Design review of a nanobody against a VRR-NUC domain-containing protein

The target was a VRR-NUC domain-containing protein, or possibly one domain of it, with this sequence: MLESYIEKEVTRYAAFKGWLSVKLKVRGWPDRAYFKNGKTIFVEFKQPGRRPRADQNYYLTTLKERGFDVYVCDNTEAGKQIFN

The starting binder was a 126-residue nanobody: QVQLVESGGGLVQPGGSLRLSCAASGFSASMLDNYLMGWFRQAPGQGLEAVAAIDLGDGGTYYADSVKGRFTISRDNSKNTLYLQMNSLRAEDTAVYYCAALRWRVSLGEPPEDYWGQGTLVTVSS

The target site was mostly helical, comprising K8, E9, T11, R12, Y13, A15, F16 and K80, along with strand residues L20 and S21 and loop residue N84. Numbering is sequential along each chain and follows no antibody scheme. All structures and effects came from comparing computed predictions, and none was measured.

At the start, binder L36 in CDR1, A50 in the framework, and A53 and Y62 in CDR2 gathered around target F16. Binder D55 and D58 paired with target R12, while CDR3 laid W104 along the helix and P112 against target L20. Each round was compared with the reference, the best design up to that point.

Round 1 combined Y62T in CDR2 with W104Q in CDR3. Y62 had hydrogen-bonded to target E9 and R12 and rested against R12, Y13 and F16, while W104 had covered K8, T11 and R12. By the model's reckoning, the variant was about as good a binder as the reference, which stayed in place. T62 still touched Y13 and F16, Q104 met A15, and both Q104 and binder V106 made backbone hydrogen bonds with target S21. These strand contacts may have offset the loss of two aromatic rings.

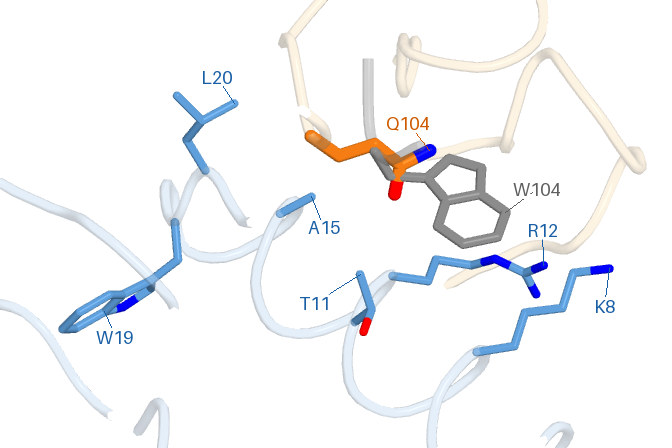
W104Q, with the old side chain gray, the new one orange, and target residues including K8, T11, R12 and A15 blue. These views use one predicted model apiece and draw its polar contacts as dashes; the text goes by what most predictions agree on, which may be fewer bonds.

Round 2 made S107T at a CDR3 position with no lasting target contact. Predicted binding was essentially preserved in the mutant, and the change was not kept. Threonine found no partner either.

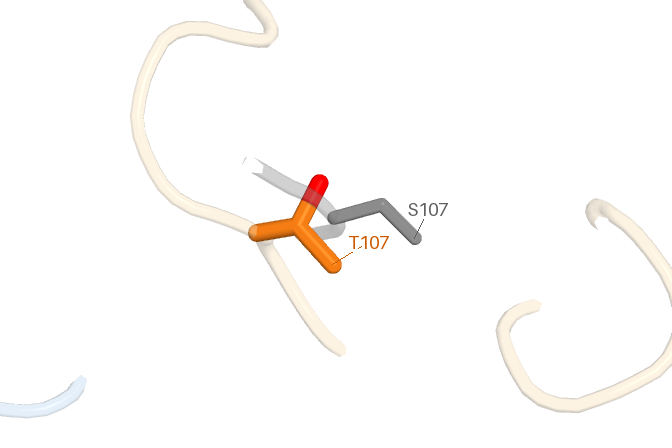
S107T, with no target residue near enough to draw.

Round 3 paired A53W, at the alanine touching target F16, with W104M, at the tryptophan over K8, T11 and R12. The pair left the modelled hold on the target far looser. The binder could not be placed reliably. Crowding at F16 was plausible, but the two effects could not be separated.

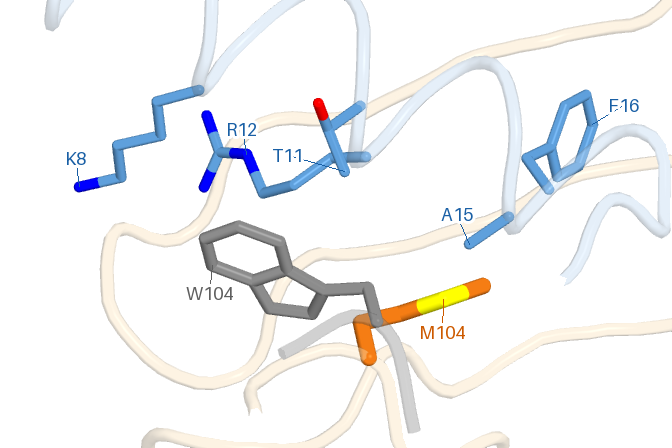
W104M laid onto the earlier pose, beside target K8, T11, R12 and F16.

Round 4 introduced A53K and D55N in CDR2, where A53 had touched target F16 and D55 had formed a salt bridge with R12. Their effect was to lower predicted affinity sharply. No dependable binding arrangement emerged. Adding a long, positive side chain and removing an acid may have suited this basic helix poorly.

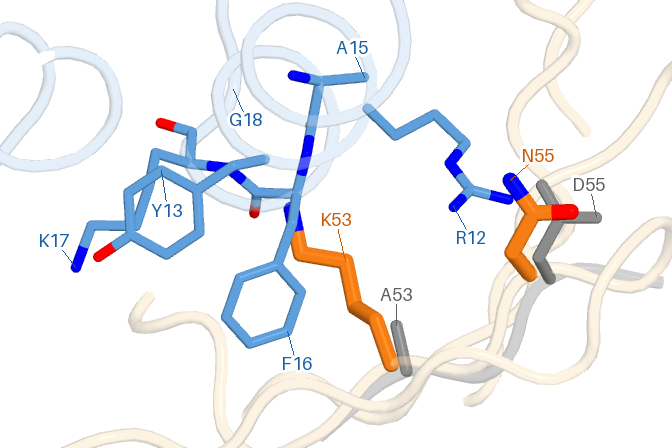
A53K and D55N laid onto the earlier pose, near target R12, F16 and K17.

Round 5 made V106L in CDR3, where valine had only grazed target S21. The variant probably bound more strongly, according to the model, and became the reference. L106 rested on target V22 and made backbone hydrogen bonds with K23 and R32. Binder W104 gained a backbone hydrogen bond to R32, and binder S107 touched and hydrogen-bonded to target K25. The longer hydrophobic side chain seemed to settle the loop along the target's strand.

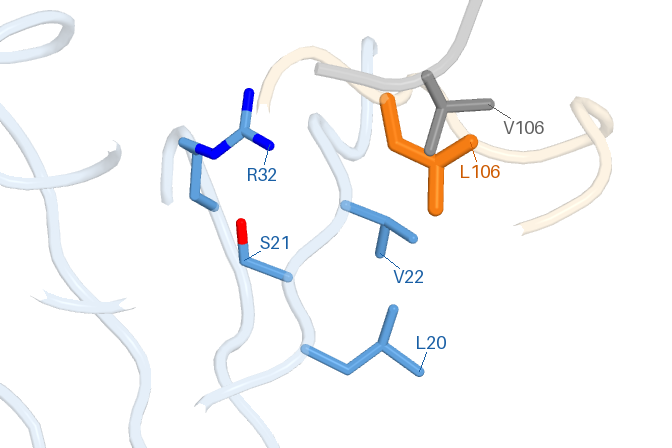
V106L beside target L20, S21, V22 and R32.

Round 6 reversed a CDR3 charge with R105D, at an arginine that had just brushed target K8. The variant was expected to keep roughly the affinity of the reference and was not adopted. D105 formed a salt bridge with target R32, but binder W104 and L106 lost their backbone hydrogen bonds to it, suggesting an even trade.

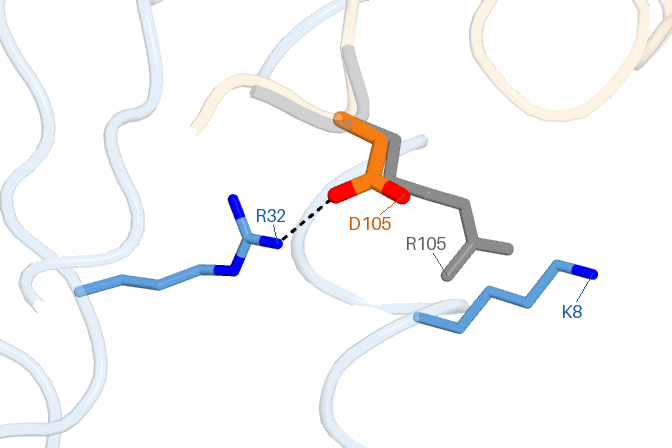
R105D with target K8 and R32.

Round 7 combined A53M and D55W, replacing the alanine against target F16 and the aspartate paired with R12. By the model's reckoning, this was a far weaker binder. It had no trustworthy position on the target, perhaps because CDR2 could not fit the added bulk against the helix.

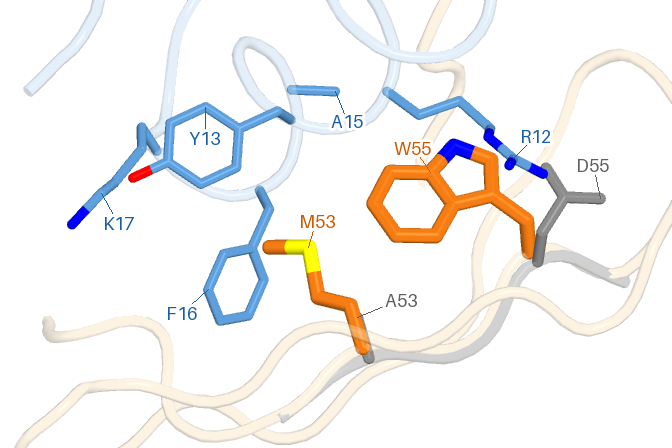
D55W and A53M laid onto the earlier pose, near target R12, Y13 and F16.

Round 8 tested W104M alone. The tryptophan had lain across target K8, T11 and R12, with a backbone hydrogen bond to R32. Predicted binding was greatly diminished in the mutant. M104 touched R12 and A15 and bonded through the backbone to S21. Binder R103 and L106 came against target L20, while L106 and S107 lost their hydrogen bonds to target K23, R32 and K25. Binder R105 also approached the similarly charged R32. Without the broad ring, the loop apparently slipped into a poorer arrangement.

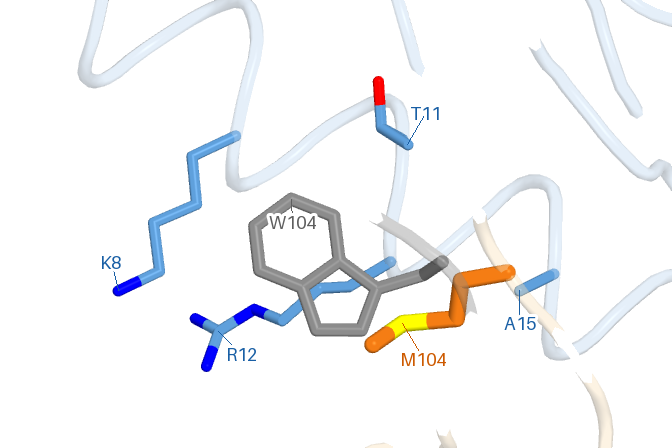
W104M beside target K8, T11, R12 and A15.

Round 9 made the single change A53Y, at the methyl group contacting target F16. It left the computed hold far looser, with no credible placement of the binder. Together with the tryptophan, lysine and methionine variants, this suggested that position 53 had room only for a small side chain.

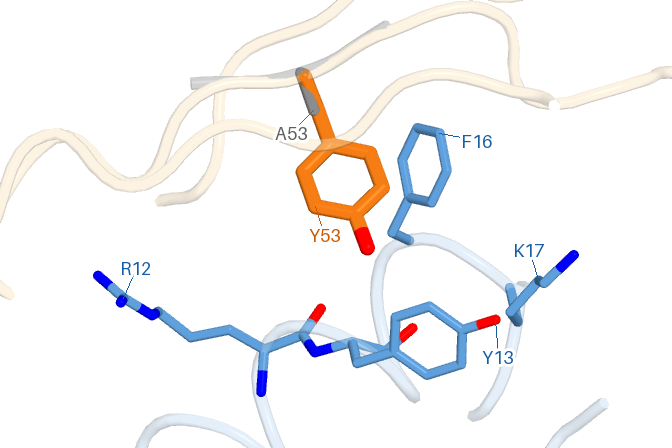
A53Y laid onto the earlier pose, near target R12, Y13, F16 and K17.

Round 10 joined W104E and S107N. W104 had covered target K8, T11 and R12, and S107 had hydrogen-bonded to K25. What the pair did was lower predicted affinity steeply. The model found no reliable complex. An acid might have complemented the basic helix, but it offered little packing surface, and the share due to S107N was unknown.

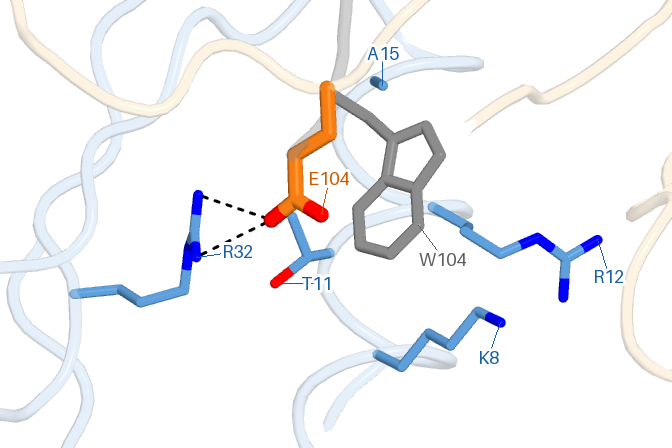
W104E with target K8, T11, R12, A15 and R32.

Round 11 introduced D55A in CDR2 and L108A in CDR3. D55 had pressed against target R12 in a salt bridge, and L108 had shared a backbone hydrogen bond with K23. The prediction was that this variant probably bound more strongly, and it became the reference, with V106L retained. A55 still touched R12, while A108 made no lasting contact. Hydrogen bonds from binder Y62, W104 and L106 to target R12, R32 and K23, respectively, disappeared. These contacts did not explain the gain, and neither change could be credited alone.

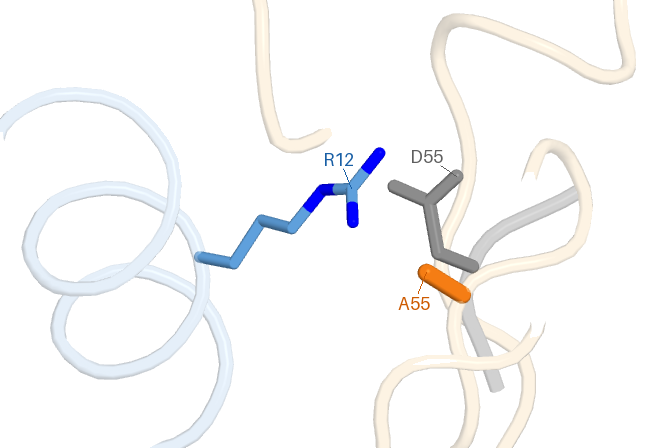
D55A beside target R12.

Round 12 made W104T, replacing the ring over target K8, T11 and R12. The variant was expected to lose much of its affinity. T104 made only a backbone hydrogen bond to target S21, binder L36 lost contact with R12, and binder D58 came near the acidic target E9. Threonine was probably too short to cover the helix.

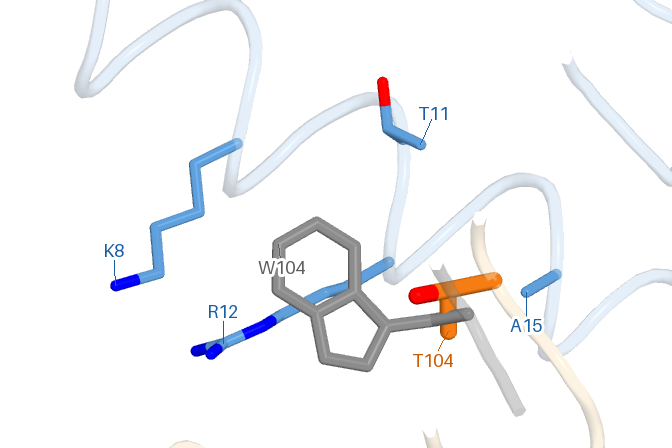
W104T beside target K8, T11, R12 and A15.

Round 13 made Y62N, where tyrosine had hydrogen-bonded to target E9 and lain against E9, R12, Y13 and F16. The model rated the variant a far weaker binder and could not position it with confidence. Lost packing was a likely cause. Threonine had been tolerated here in round 1, but it retained contact with Y13 and F16 and came with a different CDR3.

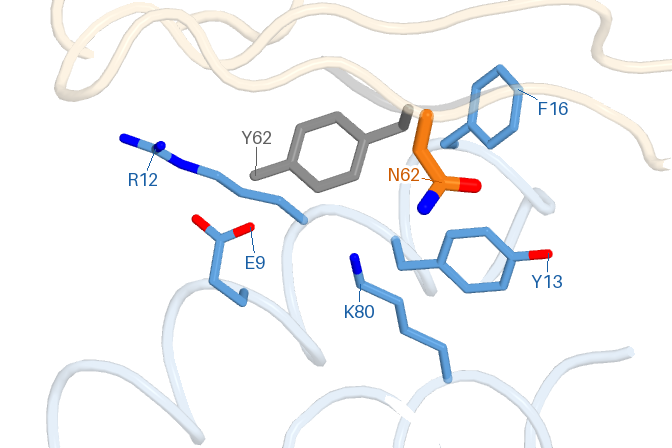
Y62N laid onto the earlier pose, among target E9, R12, Y13, F16 and K80.

Round 14 combined L102Y and W104Y in CDR3. L102 had skimmed target A15, and W104 had spanned K8, T11 and R12. Computed binding was diminished in the mutant. Y102 settled against A15 and Y104 kept the tryptophan's partners, although binder D58 drew near target E9. The loss was milder than with W104M or W104T alone, possibly because an aromatic face remained, though L102Y clouded that comparison.

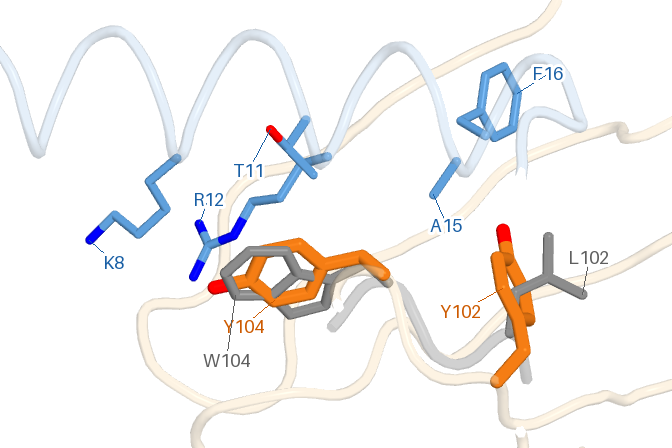
W104Y and L102Y with target K8, T11, R12, A15 and F16.

Round 15 made D58W in CDR2, where aspartate had formed salt bridges with target K8 and R12. The change left the predicted hold far looser. No well-defined complex resulted, plausibly because a bulky neutral ring could not replace the charge pairing.

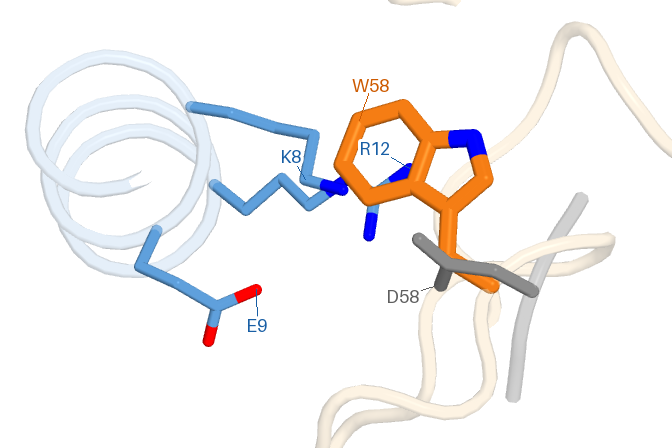
D58W laid onto the earlier pose, near target K8, E9 and R12.

Round 16 applied S107T to the current reference, in which the serine had no stable target contact. Its effect was to keep modelled affinity about unchanged, and it was not carried forward. Threonine again stayed clear of the target.

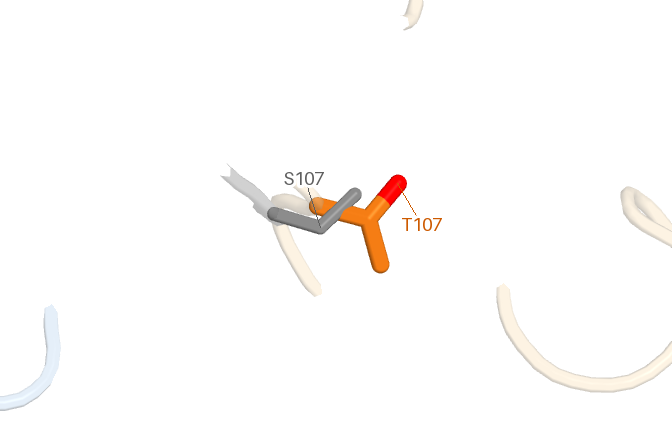
S107T, with no target residue within drawing distance.

Round 17 made D58E, lengthening the acid that bridged target K8 and R12 by one methylene. The variant probably bound far less strongly, going by the prediction, and its placement was uncertain. Since the charge was conserved, the position appeared to depend on aspartate's short reach and geometry.

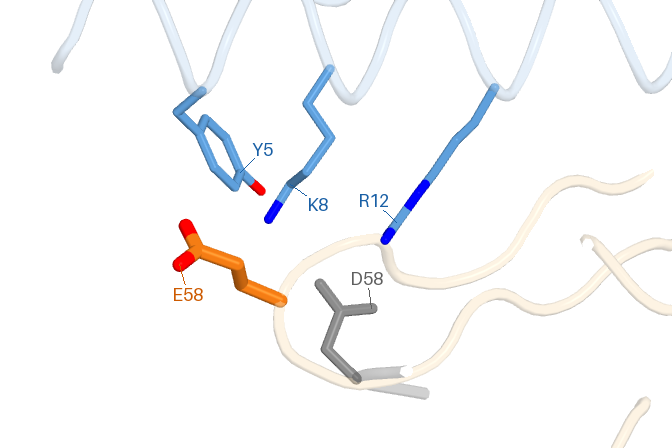
D58E laid onto the earlier pose, near target Y5, K8 and R12.

Round 18 made G60T at a CDR2 glycine without a consistent target contact. The variant was expected to keep about the same affinity, so the reference stood. T60 and binder Y62 both gained hydrogen bonds to target R12, but binder D58 moved near target E9, and that repulsion may have cancelled the benefit.

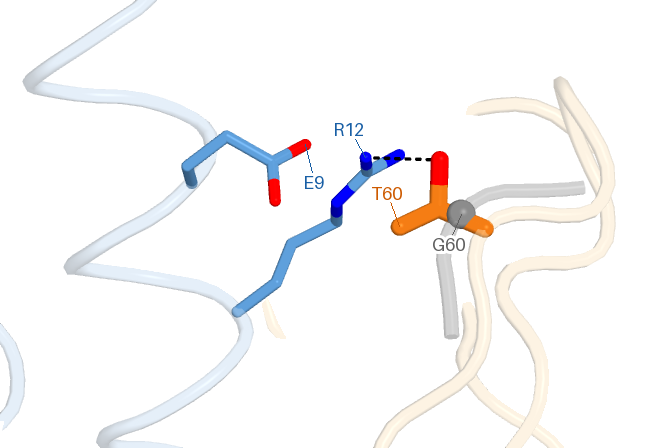
G60T beside target E9 and R12.

Round 19 paired A55D with S107G. A55 had rested on target R12, and S107 had lacked a regular partner. By the model's reckoning, the variant was a far weaker binder. D55 recovered its salt bridge and binder Y62 its hydrogen bond to R12, while G107 made no lasting contact, so the contacts did not account for the loss. The cost of burying an acid, or a more flexible CDR3, could have contributed.

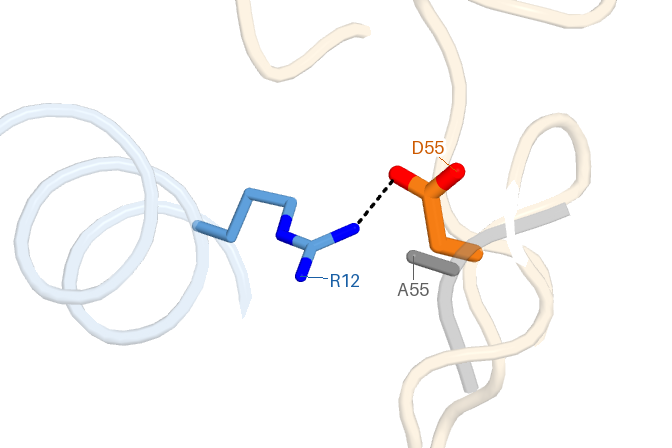
A55D beside target R12.

The best design was the round 11 variant, carrying D55A, V106L and L108A. It was predicted to bind far better than the start, with moderate confidence in its modelled interface. Its sequence was: QVQLVESGGGLVQPGGSLRLSCAASGFSASMLDNYLMGWFRQAPGQGLEAVAAIALGDGGTYYADSVKGRFTISRDNSKNTLYLQMNSLRAEDTAVYYCAALRWRLSAGEPPEDYWGQGTLVTVSS

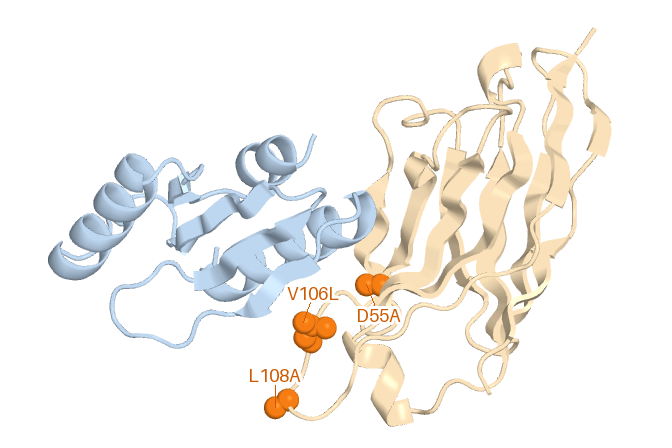
The whole final complex, with the target pale blue, the binder pale orange, and the side chains changed by D55A, V106L and L108A as orange spheres.

The predictions favored a binder that fitted closely around target R12 and F16. Binder L36, A50 and a small A53 enclosed F16, while Y62 spread across target E9, R12, Y13 and F16. Aspartate at binder position 58 paired with target K8 and R12, and tryptophan at 104 covered K8, T11 and R12. Leucine at 106, which finally rested on target L20, gave the only gain traced to a single change. Alanines at 55 and 108 were favored as a pair.

The predictions argued against larger residues at binder position 53, against replacing D58 even with glutamate, and against removing the ring at 62 or 104, although Y62T with W104Q was tolerated in the starting design. Positions 60, 105 and 107 accepted some variation without a predicted gain. Overall, the predictions favored preserving close packing and the short acid at 58 over adding further salt bridges or hydrogen bonds around the target's arginines.